# A nanobody at the surface of a DUF2195 family protein

The nanobody in this study covered a mixed surface on its target, a DUF2195 family protein from Enterobacteriaceae. Neighbouring strands presented aromatic and aliphatic side chains, a short helical stretch with nearby acidic residues lay beside them, and loops supplied a tryptophan and several glycines.

Target sequence, possibly one domain of the protein: MGNGCWILKYGCTVCTRNISEIPIYSSLRACVDIKPLKLRHVNNLLILNAEFTVKKNIQQCGCFYSFAHYVSVLLTQEPGEALTNPENHLQEGKFPLEKSRAQDLVISSESFWVKNKKLAVFIDCDWPGG

Starting nanobody (VHH) sequence: QVQLAESGGGLVQPGGSLRLSCSASGGILGIFAMGWYRQAPGKQRELVASILGGGGDDTNYADSVKGRFTISRDNVEKRVYLEMNNLKPEDTAVYYCNAQTMRYAYWGQGTQVTVSS

Modelled complex:
């Protein structure tokens, strides 16, 4: 049924997926090492914690700002095609990336619904005007 | 508006090679990925190869071209290349350059590749 299940104190079963089942695609890897650390459920949220190790200022990778922008995507098709269809976008956010940090990325606000879905995270510069 | 400029198509014999080139102009901000699609007569457009921006090695290939085609990207310029080796008649198609931001996909006008004796 799910990807990794376990039984909680009151007989509830929580299924967790393997963190490697959510690929991270990024245009920033020449400047930033991105390492997924932990995948967890908090209430109805599916959260991916990842470590961002800044090797070079992301403006050297072409960013205008020192912020990154992520979007989590339901992979209904090839990753590039899934990304450009707004109906597949689940969550998005921006975070400062001037220096190395761990960052929580909300992947879904409906963690049960997505447990059997193919997911990906795309991370790019934050751009002026979107 | 954004323009994608393609070059390198043509007629070639089976077993031959071609190199397609594509550049993006018009100041596209945030090109996340570039790639190539193709469409043969009577068929749906299909992905041939794609490469993510930012100097990474994240490439994706259609099964039918793996080991024969190589996509590459100029890290300094908004340019992508497709080296096509050991071409077969079934590779005959119009090849389209594609550039993707997180919001929009942009397409070239296409360049014809014909593999025939």
């Amino acid at each position: 049924m799910g990807n990794g299940c376990w039984i909680l104190k009151y007989g509830c079963t929580v299924c967790t997926r393997n963190i490697s089942e959510i690929p991270i695609y990024s245009s920033l890897r020449a400047c930033v090492d991105i390492k997924p650390l932990k995948l967890r459920h908090v209430n109805n949220l599916l959260i991916l914690n990842a470590e961002f190790t800044v090797k070079k200022n992301i403006q050297q990778c072409g960013c205008f700002y020192s912020f990154a922008h992520y979007v989590s995507v339901l992979l209904t098709q090839e990753p590039g095609e899934a990304l450009t269809n707004p109906e597949n976008h689940l969550q998005e956010g921006k975070f400062p990336l001037e220096k190395s940090r761990a960052q929580d990325l909300v992947i879904s606000s409906e963690s049960f619904w997505v447990k059997n879905k193919k997911l990906a995270v795309f991370i790019d510069c934050d751009w002026p005007g979107g | 508006q954004v323009q994608l400029a393609e070059s390198g198509g043509g007629l070639v014999q089976p077993g031959g090679s071609l190199r397609l080139s594509c550049s993006a102009s018009g100041g596209i901000l945030g090109i996340f990925a570039m790639g190539w699609y193709r469409q043969a007569p009577g068929k749906q457009r299909e992905l041939v190869a794609s490469i993510l921006g930012g100097g990474g090695d994240d490439t994706n290939y259609a099964d039918s071209v793996k080991g024969r085609f190589t996509i590459s990207r100029d890290n300094v310029e908004k340019r992508v290349y497709l080296e096509m080796n050991n071409l077969k008649p079934e590779d005959t198609a119009v090849y389209y350059c594609n550039a993707q931001t997180m919001r929009y996909a942009y397409w070239g006008q296409g360049t014809q590749v014909t593999v025939s004796s």

Residues are numbered sequentially along each chain, without an antibody numbering scheme. All structures and outcomes described here were predicted by computer, and none was measured in an experiment.

In the starting model, the binder's first loop, CDR1, placed Leu29 against target Trp127 and set Phe32 among target Tyr25, Ser26, Ser27, Leu83, Phe122 and Asp124. Leu52 of CDR2 rested on target Tyr25. In CDR3, Gln100 lay along the target helix, Met102 reached the strands, and Arg103 hydrogen-bonded to the backbone of target Gly130. Each step applied one or more mutations to the working design, meaning the best design found up to that point.

## CDR3 beside the target helix

The first step, p.Ala105Gln, was annotated as strongly affinity-reducing in the prediction. Binder Ala105, in CDR3, had only grazed target Thr84, and with glutamine there the nanobody could not be placed on the target with confidence. A longer polar side chain may have been hard to accommodate beside the helix. A residue that makes little contact does not necessarily have room to grow.

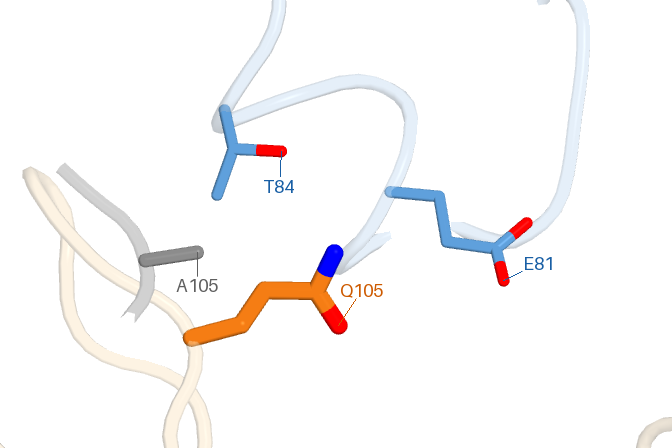
The p.Ala105Gln site, with the old side chain in gray, the new one in orange and target Glu81 and Thr84 in blue. The close-ups each come from a single predicted structure, whose polar contacts are dashed; a bond that most other predictions lack is treated as absent in the text.

## CDR1 and CDR2 against the strands

For p.Phe32Asp/p.Gly53Thr, predicted affinity was classed as compromised. Binder Phe32 had occupied the largely nonpolar patch around target Leu83 and Phe122, while Gly53 of CDR2 had brushed target Ser26 and Ser27. The variant had no reliable binding geometry. Aspartate would remove a hydrophobic ring and bring a negative charge near target Asp124, a plausible penalty, although its effect could not be separated from that of the threonine.

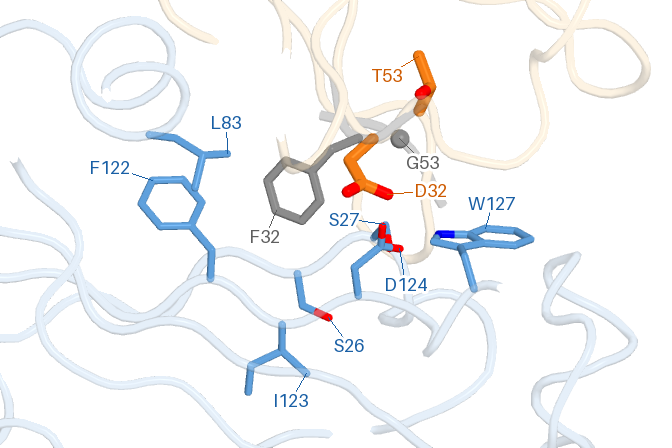
The p.Phe32Asp/p.Gly53Thr variant laid onto the working design's pose, near target Ser26, Ser27, Leu83, Phe122 and Asp124.

The combination p.Gly30Leu/p.Phe32Tyr/p.Leu52Asn seemed to hurt modelled binding badly. It added bulk at binder position 30, where glycine had skimmed target Asp124 and Trp127, put a hydroxyl on the ring at position 32, and replaced the leucine resting on target Tyr25 with a polar amide. No trustworthy complex emerged. Crowding, burial of a polar group or loss of nonpolar contact could each have contributed.

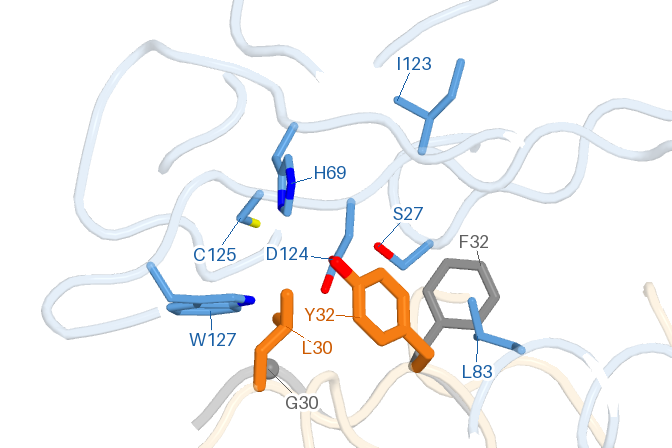
The p.Phe32Tyr and p.Gly30Leu mutations superposed on the working design's pose, with target Ser27, Leu83, Asp124 and Trp127.

In the p.Leu29Asn/p.Phe32Ile variant, recognition of the target was predicted to be poorer. Both mutations fell in CDR1, at the residues that had met target Trp127 and the Phe122 patch, respectively. Asparagine offers a tryptophan less nonpolar surface than leucine does, whereas isoleucine keeps position 32 hydrophobic but changes its shape. The variant's placement was uncertain, and this step alone could not assign the loss to either mutation.

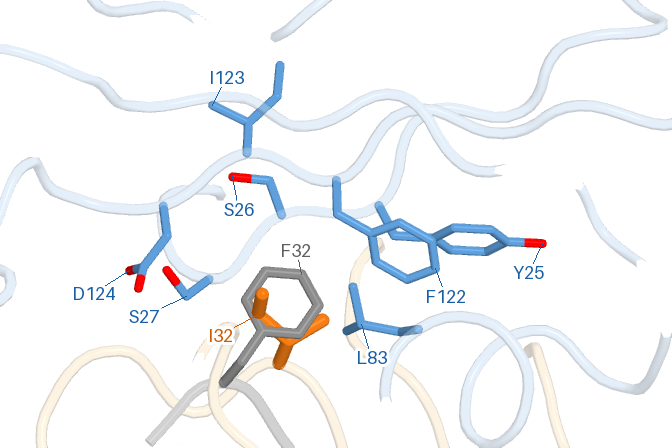
The p.Phe32Ile site among target Tyr25, Ser26, Ser27, Leu83 and Phe122.

When p.Gly53Ser/p.Gly54Asn/p.Asp58Ala was compared with the working design, the advantage in computed binding went to the working design. These CDR2 residues had made only glancing contact with target Ser26, Ser27, Ala30 and Arg29. No dependable arrangement was found for the variant, so the contacts left the result unexplained. Replacing adjacent glycines may have restricted the loop, and removing aspartate may have weakened an attraction to target Arg29.

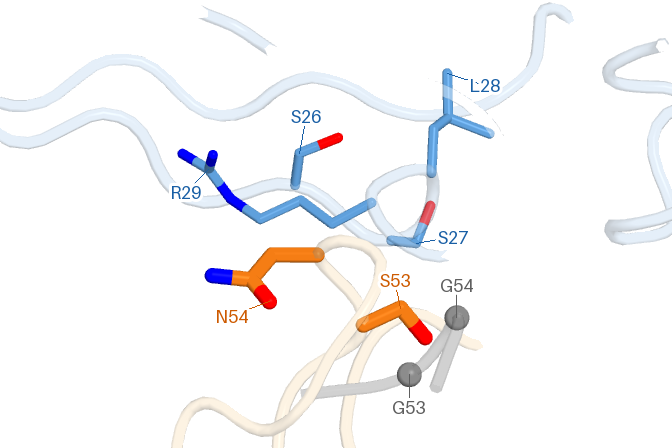
The p.Gly54Asn and p.Gly53Ser mutations laid onto the working design's pose, beside target Ser26, Ser27, Leu28 and Arg29.

## The helix and the adjoining strands

The p.Ala105Tyr variant was built from the working design, still the starting sequence, and was predicted to be much the weaker binder. The light touch of alanine on target Thr84 gave way to a complex that could not be modelled confidently. Since an aromatic ring fared poorly here just as glutamine had, size seemed a likelier problem than any particular functional group.

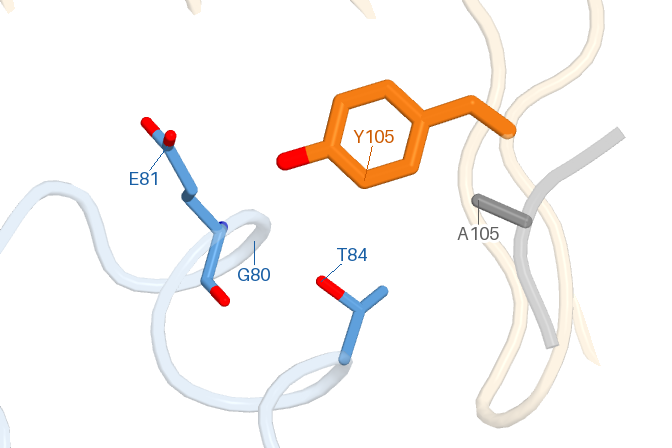
The p.Ala105Tyr site next to target Gly80, Glu81 and Thr84.

On its own, p.Phe32Tyr was annotated as sharply reducing predicted affinity. The only addition was a hydroxyl on the ring that had lain against target Leu83 and Phe122, yet the nanobody no longer took up a well-defined position. The patch probably could not accept the extra length, or could not compensate for stripping water from a polar group.

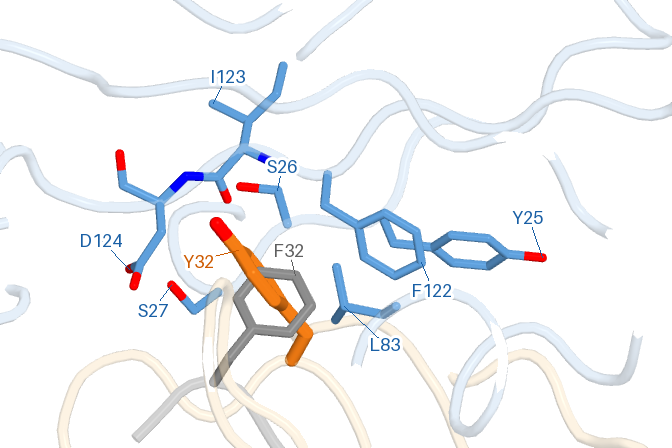
The p.Phe32Tyr site with target Tyr25, Ser27, Leu83, Phe122 and Asp124.

For p.Gly53Asn/p.Gln100Tyr, computed affinity was classed as improved, and the variant became the working design. Where glycine had hardly met the target, binder Asn53 formed a backbone-to-backbone hydrogen bond with target Ser26. Binder Tyr100 kept the glutamine's contacts with target Gly80 and Thr84 and extended to Glu81. Elsewhere, binder Leu29 reached target Gly62, and binder Asp58 gained a hydrogen bond to target Tyr25. Asparagine may have steadied CDR2 for backbone pairing while the ring covered more of the helix, but neither mutation was tested alone.

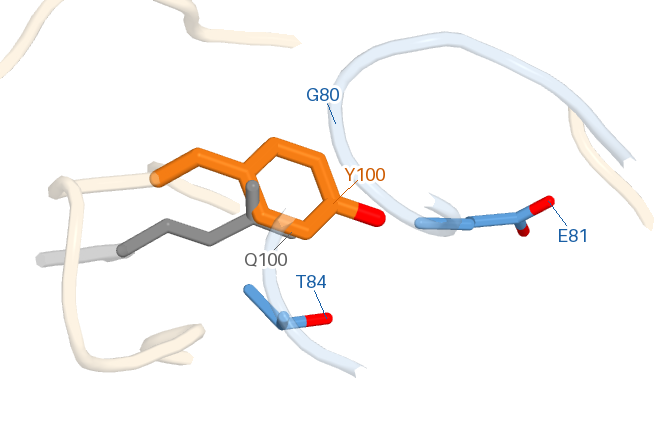
The p.Gln100Tyr site against target Gly80, Glu81 and Thr84.

## The target's aromatic side chains

The pair p.Leu29Ser/p.Asp58Arg appeared to hurt predicted binding. Binder Leu29 had nestled against target Gly62 and Trp127, and binder Asp58 had both touched and hydrogen-bonded to target Tyr25. The variant gave no convincing complex. Serine would give up nonpolar surface, while arginine would reverse the charge at position 58 and remove a hydrogen-bond acceptor, so either could have been responsible.

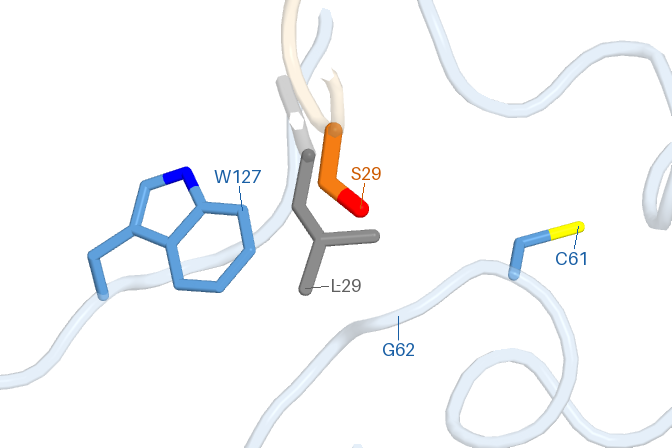
The p.Leu29Ser site near target Cys61, Gly62 and Trp127.

In the p.Gly30Ser variant, modelled recognition of the target was intact but about the same, so the mutation was not carried forward from this step. Binder Ser30 settled against target Trp127, which glycine had only skimmed, while binder Leu29 lost its contact with that ring. The apparent gain may simply have been an exchange between neighbours.

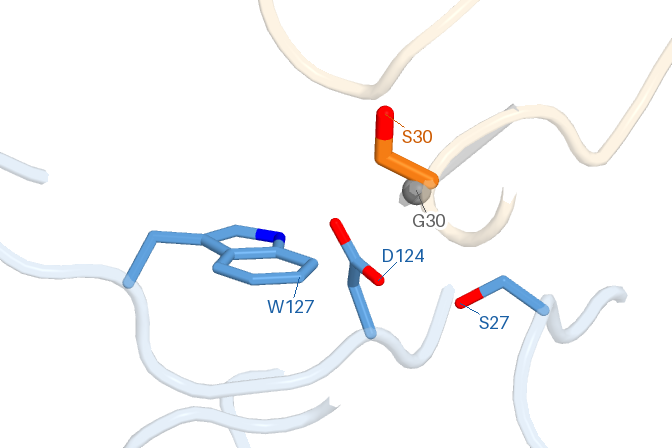
The p.Gly30Ser site with target Ser27, Asp124 and Trp127.

Between p.Phe32Trp and the working design, predicted binding favored the working design. Binder Trp32 retained target Ser27, Leu83 and Phe122, let go of Ser26, and spread to Tyr25, Pro79 and Gly80. Meanwhile, binder Leu52 lost target Pro79, and the hydrogen bonds from binder Asn53 to target Ser26 and from binder Asp58 to target Tyr25 disappeared. The bulky indole seemed to win its contacts at the expense of CDR2, a reason to look beyond the mutated residue when judging a model.

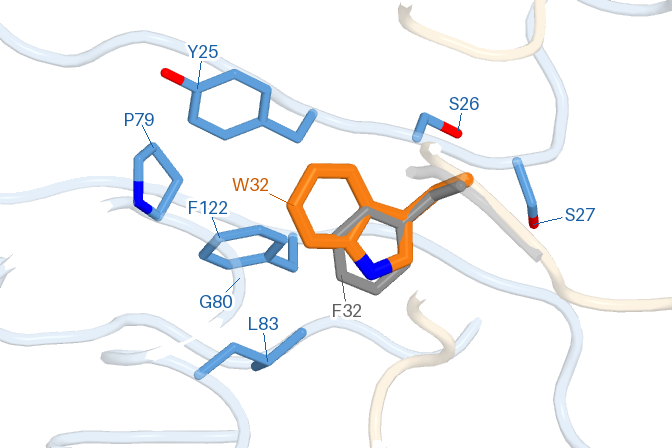
The p.Phe32Trp site among target Tyr25, Ser27, Pro79, Gly80, Leu83 and Phe122.

Built from the same working design, the p.Phe32Ile variant was predicted to be a far stronger binder, and it became the new working design. Binder Ile32 kept target Ser27 and Phe122, gave up Ser26 and Leu83, and picked up Tyr25. These contacts alone did not explain so large a gain, although a compact aliphatic side chain may have fitted more easily than a ring. The same mutation had fared poorly alongside p.Leu29Asn, which suggested that its partner, or the earlier background, had caused that loss.

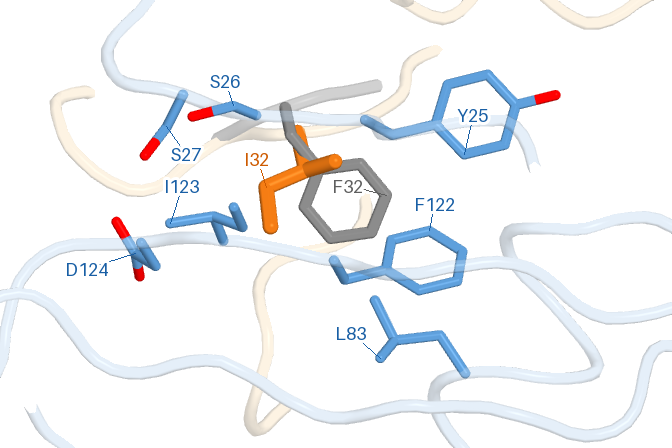
The p.Phe32Ile site with target Tyr25, Ser26, Ser27, Leu83 and Phe122.

## The rim of the interface

The prediction marked p.Asn53Phe/p.Arg103Tyr/p.Ala105Tyr as strongly affinity-reducing. Binder Asn53 had made backbone hydrogen bonds to target Ser26 and Arg29, whereas Phe53 found no lasting contact. In CDR3, faint contacts became closer ones: Tyr103 hydrogen-bonded to the backbone of target Gly130, and Tyr105 lay on target Gly80, Glu81 and Thr84.

The whole nanobody also shifted. Binder Gly54 paired with the backbone of target Ala30, and binder Tyr100 and Met102 reached target Leu83, but binder Leu29 left target Gly62 and framework Tyr37 lost its hold on target Glu81. Tyr105 may have found room only by displacing existing interactions, though the loss belonged to the three mutations together.

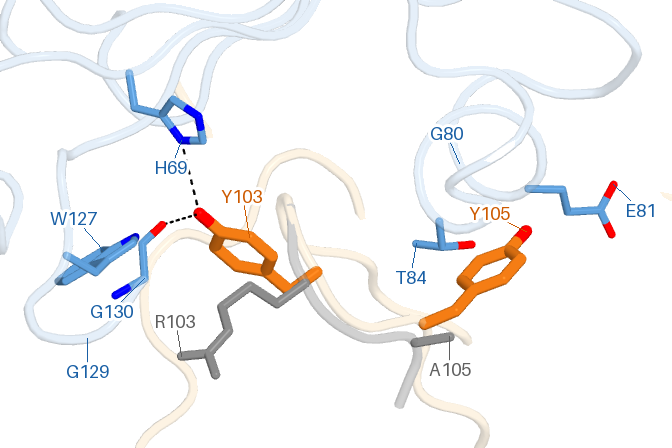
The p.Arg103Tyr and p.Ala105Tyr sites with target Gly80, Glu81, Thr84, Gly129 and Gly130.

For p.Ile31Leu/p.Thr101Leu, expected affinity was classed as severely compromised. Both binder positions stayed marginal, with 31 near target Ser27 and 101 near target Leu83. Around them, binder Leu29 traded target Gly62 for Cys61, and binder Ile32 lost target Tyr25. Binder Asn53 gained a hydrogen bond to the backbone of target Ser26, and binder Met102 reached target Ile123. These exchanges did not account for the large drop. Both original residues were beta-branched and may have helped to shape their loops.

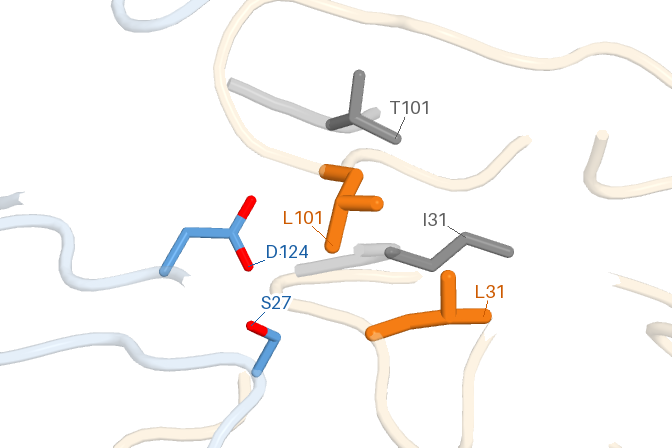
The p.Thr101Leu and p.Ile31Leu sites near target Ser27 and Asp124.

The pair p.Asp58Ile/p.Ala105Asn seemed to do great harm to computed binding. Isoleucine could not reproduce the side-chain hydrogen bond from binder Asp58 to target Tyr25, and asparagine enlarged the small residue beside target Thr84. The variant had no credible position on the target. The result agreed with earlier losses involving these positions, without showing which mattered more.

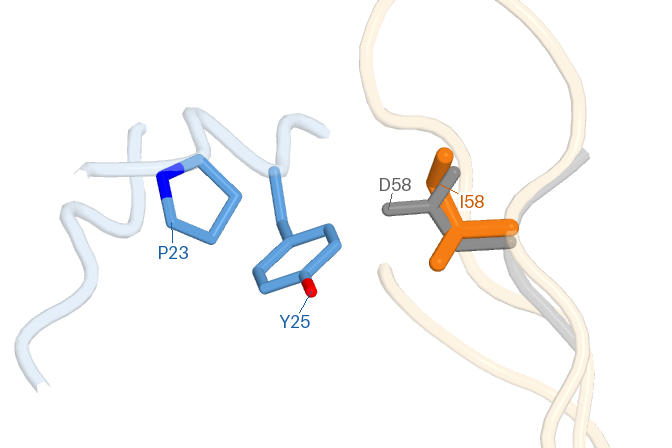
The p.Asp58Ile site beside target Pro23 and Tyr25.

## From the helix to the target's loops

In the p.Gly30Ser/p.Ile32Leu/p.Tyr100Asn variant, predicted recognition was better, and all three mutations entered the working design. Binder Ser30 turned a faint contact with target Trp127 into a close one. Binder Leu32 kept target Ser27 and Phe122 and exchanged Tyr25 for Ser26 and Leu83. Binder Asn100 covered less of the helix than tyrosine had, but stayed on target Thr84 and hydrogen-bonded to the backbone of Gly80.

This time binder Leu29 held on to target Trp127, while adding contacts with Cys63 and Cys125 and a backbone hydrogen bond to Ser27. Since p.Gly30Ser alone had been neutral in an earlier background, the gain probably arose from the other mutations or from the combination, perhaps through a better seating of CDR1.

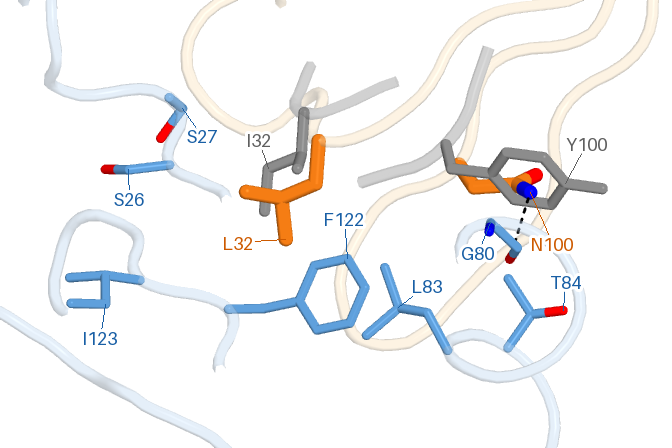
The p.Ile32Leu and p.Tyr100Asn sites with target Ser26, Ser27, Gly80, Leu83, Thr84 and Phe122.

With p.Thr101Pro set against this working design, the working design held a wide advantage in predicted binding. Binder Thr101 had only brushed target Leu83 and Thr84, yet the proline variant could not be positioned reliably. Proline restricts the backbone and removes its amide hydrogen, so it may have distorted CDR3 between the contact residues Asn100 and Met102. A structural role for threonine would also fit the earlier result involving leucine.

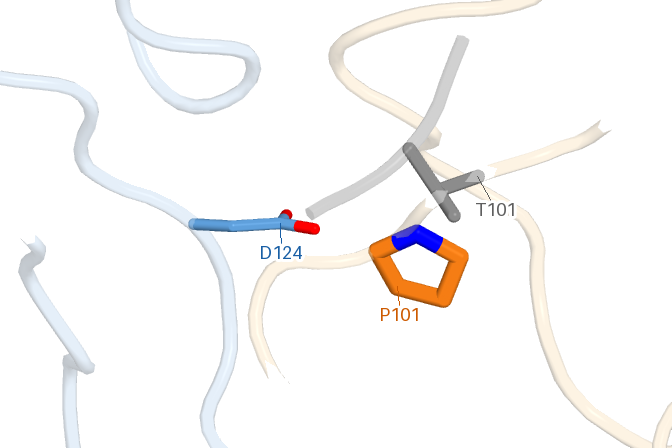
The p.Thr101Pro site near target Asp124.

The p.Leu29Thr/p.Asn53Trp/p.Gly55Glu variant, built from the working design, was modelled as by far the weaker binder. Binder Thr29 kept the backbone hydrogen bond to target Ser27 and the contact with Gly62, and added a hydrogen bond to the backbone of Cys61, but lost Cys63, Cys125 and Trp127. Binder Trp53 still paired with target Ser26 but released Arg29. Binder Glu55 formed a salt bridge with that arginine, which glycine had scarcely reached. The new polar interactions apparently did not repay the lost packing, although no single mutation could be blamed.

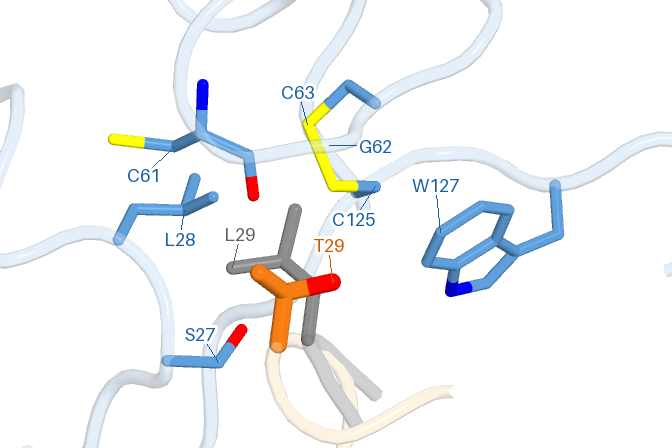
The p.Leu29Thr site among target Ser27, Cys61, Gly62, Cys63, Cys125 and Trp127.

## The interface as a whole

The best design overall differed from the start by p.Gly30Ser/p.Phe32Leu/p.Gly53Asn/p.Gln100Asn. It was predicted to bind far better than the starting nanobody, and its interface was modelled with confidence.

Final nanobody sequence: QVQLAESGGGLVQPGGSLRLSCSASGGILSILAMGWYRQAPGKQRELVASILNGGGDDTNYADSVKGRFTISRDNVEKRVYLEMNNLKPEDTAVYYCNANTMRYAYWGQGTQVTVSS

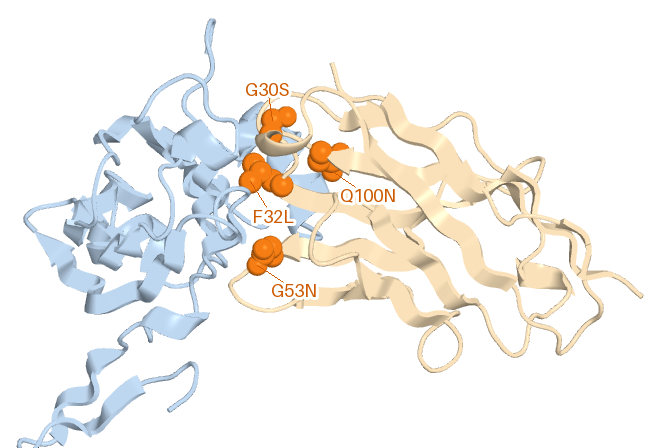
The whole final complex, with the target in pale blue, the binder in pale orange and the side chains that differ from the start as orange spheres.

In CDR1, the predictions favored medium-sized aliphatic side chains: leucine at 29 against target Cys63, Cys125 and Trp127, and leucine or isoleucine at 32 against target Ser27 and Phe122. A small serine fitted at 30. In CDR2, they favored a design with Asn53 pairing its backbone with target Ser26, nonpolar Leu52 on target Tyr25, Pro79 and Phe122, and Asp58 hydrogen-bonding to target Tyr25. In CDR3, tyrosine and then asparagine at 100 accompanied gains along the helix. Apart from positions 30 and 32, these preferences rested on combined mutations.

Other binder residues shared the interface but were never varied. Met102 lay across the target strands around Val71 and Phe122, Tyr37 hydrogen-bonded to target Glu81, and Leu47, Ser50 and Asn60 surrounded target Glu78. Binder Arg103, changed only in combination, hydrogen-bonded to the backbone of target Gly130.

The predictions disfavored polar or oversized residues at binder position 32, enlargement of Ala105 and replacement of Thr101, as well as every combination that made position 29 polar, put an aromatic ring at 53 or removed Asp58. What they favored against this target was compact nonpolar packing from CDR1, hydrogen bonds to the target backbone from the surrounding loops, and little bulk at position 105 beside the helix.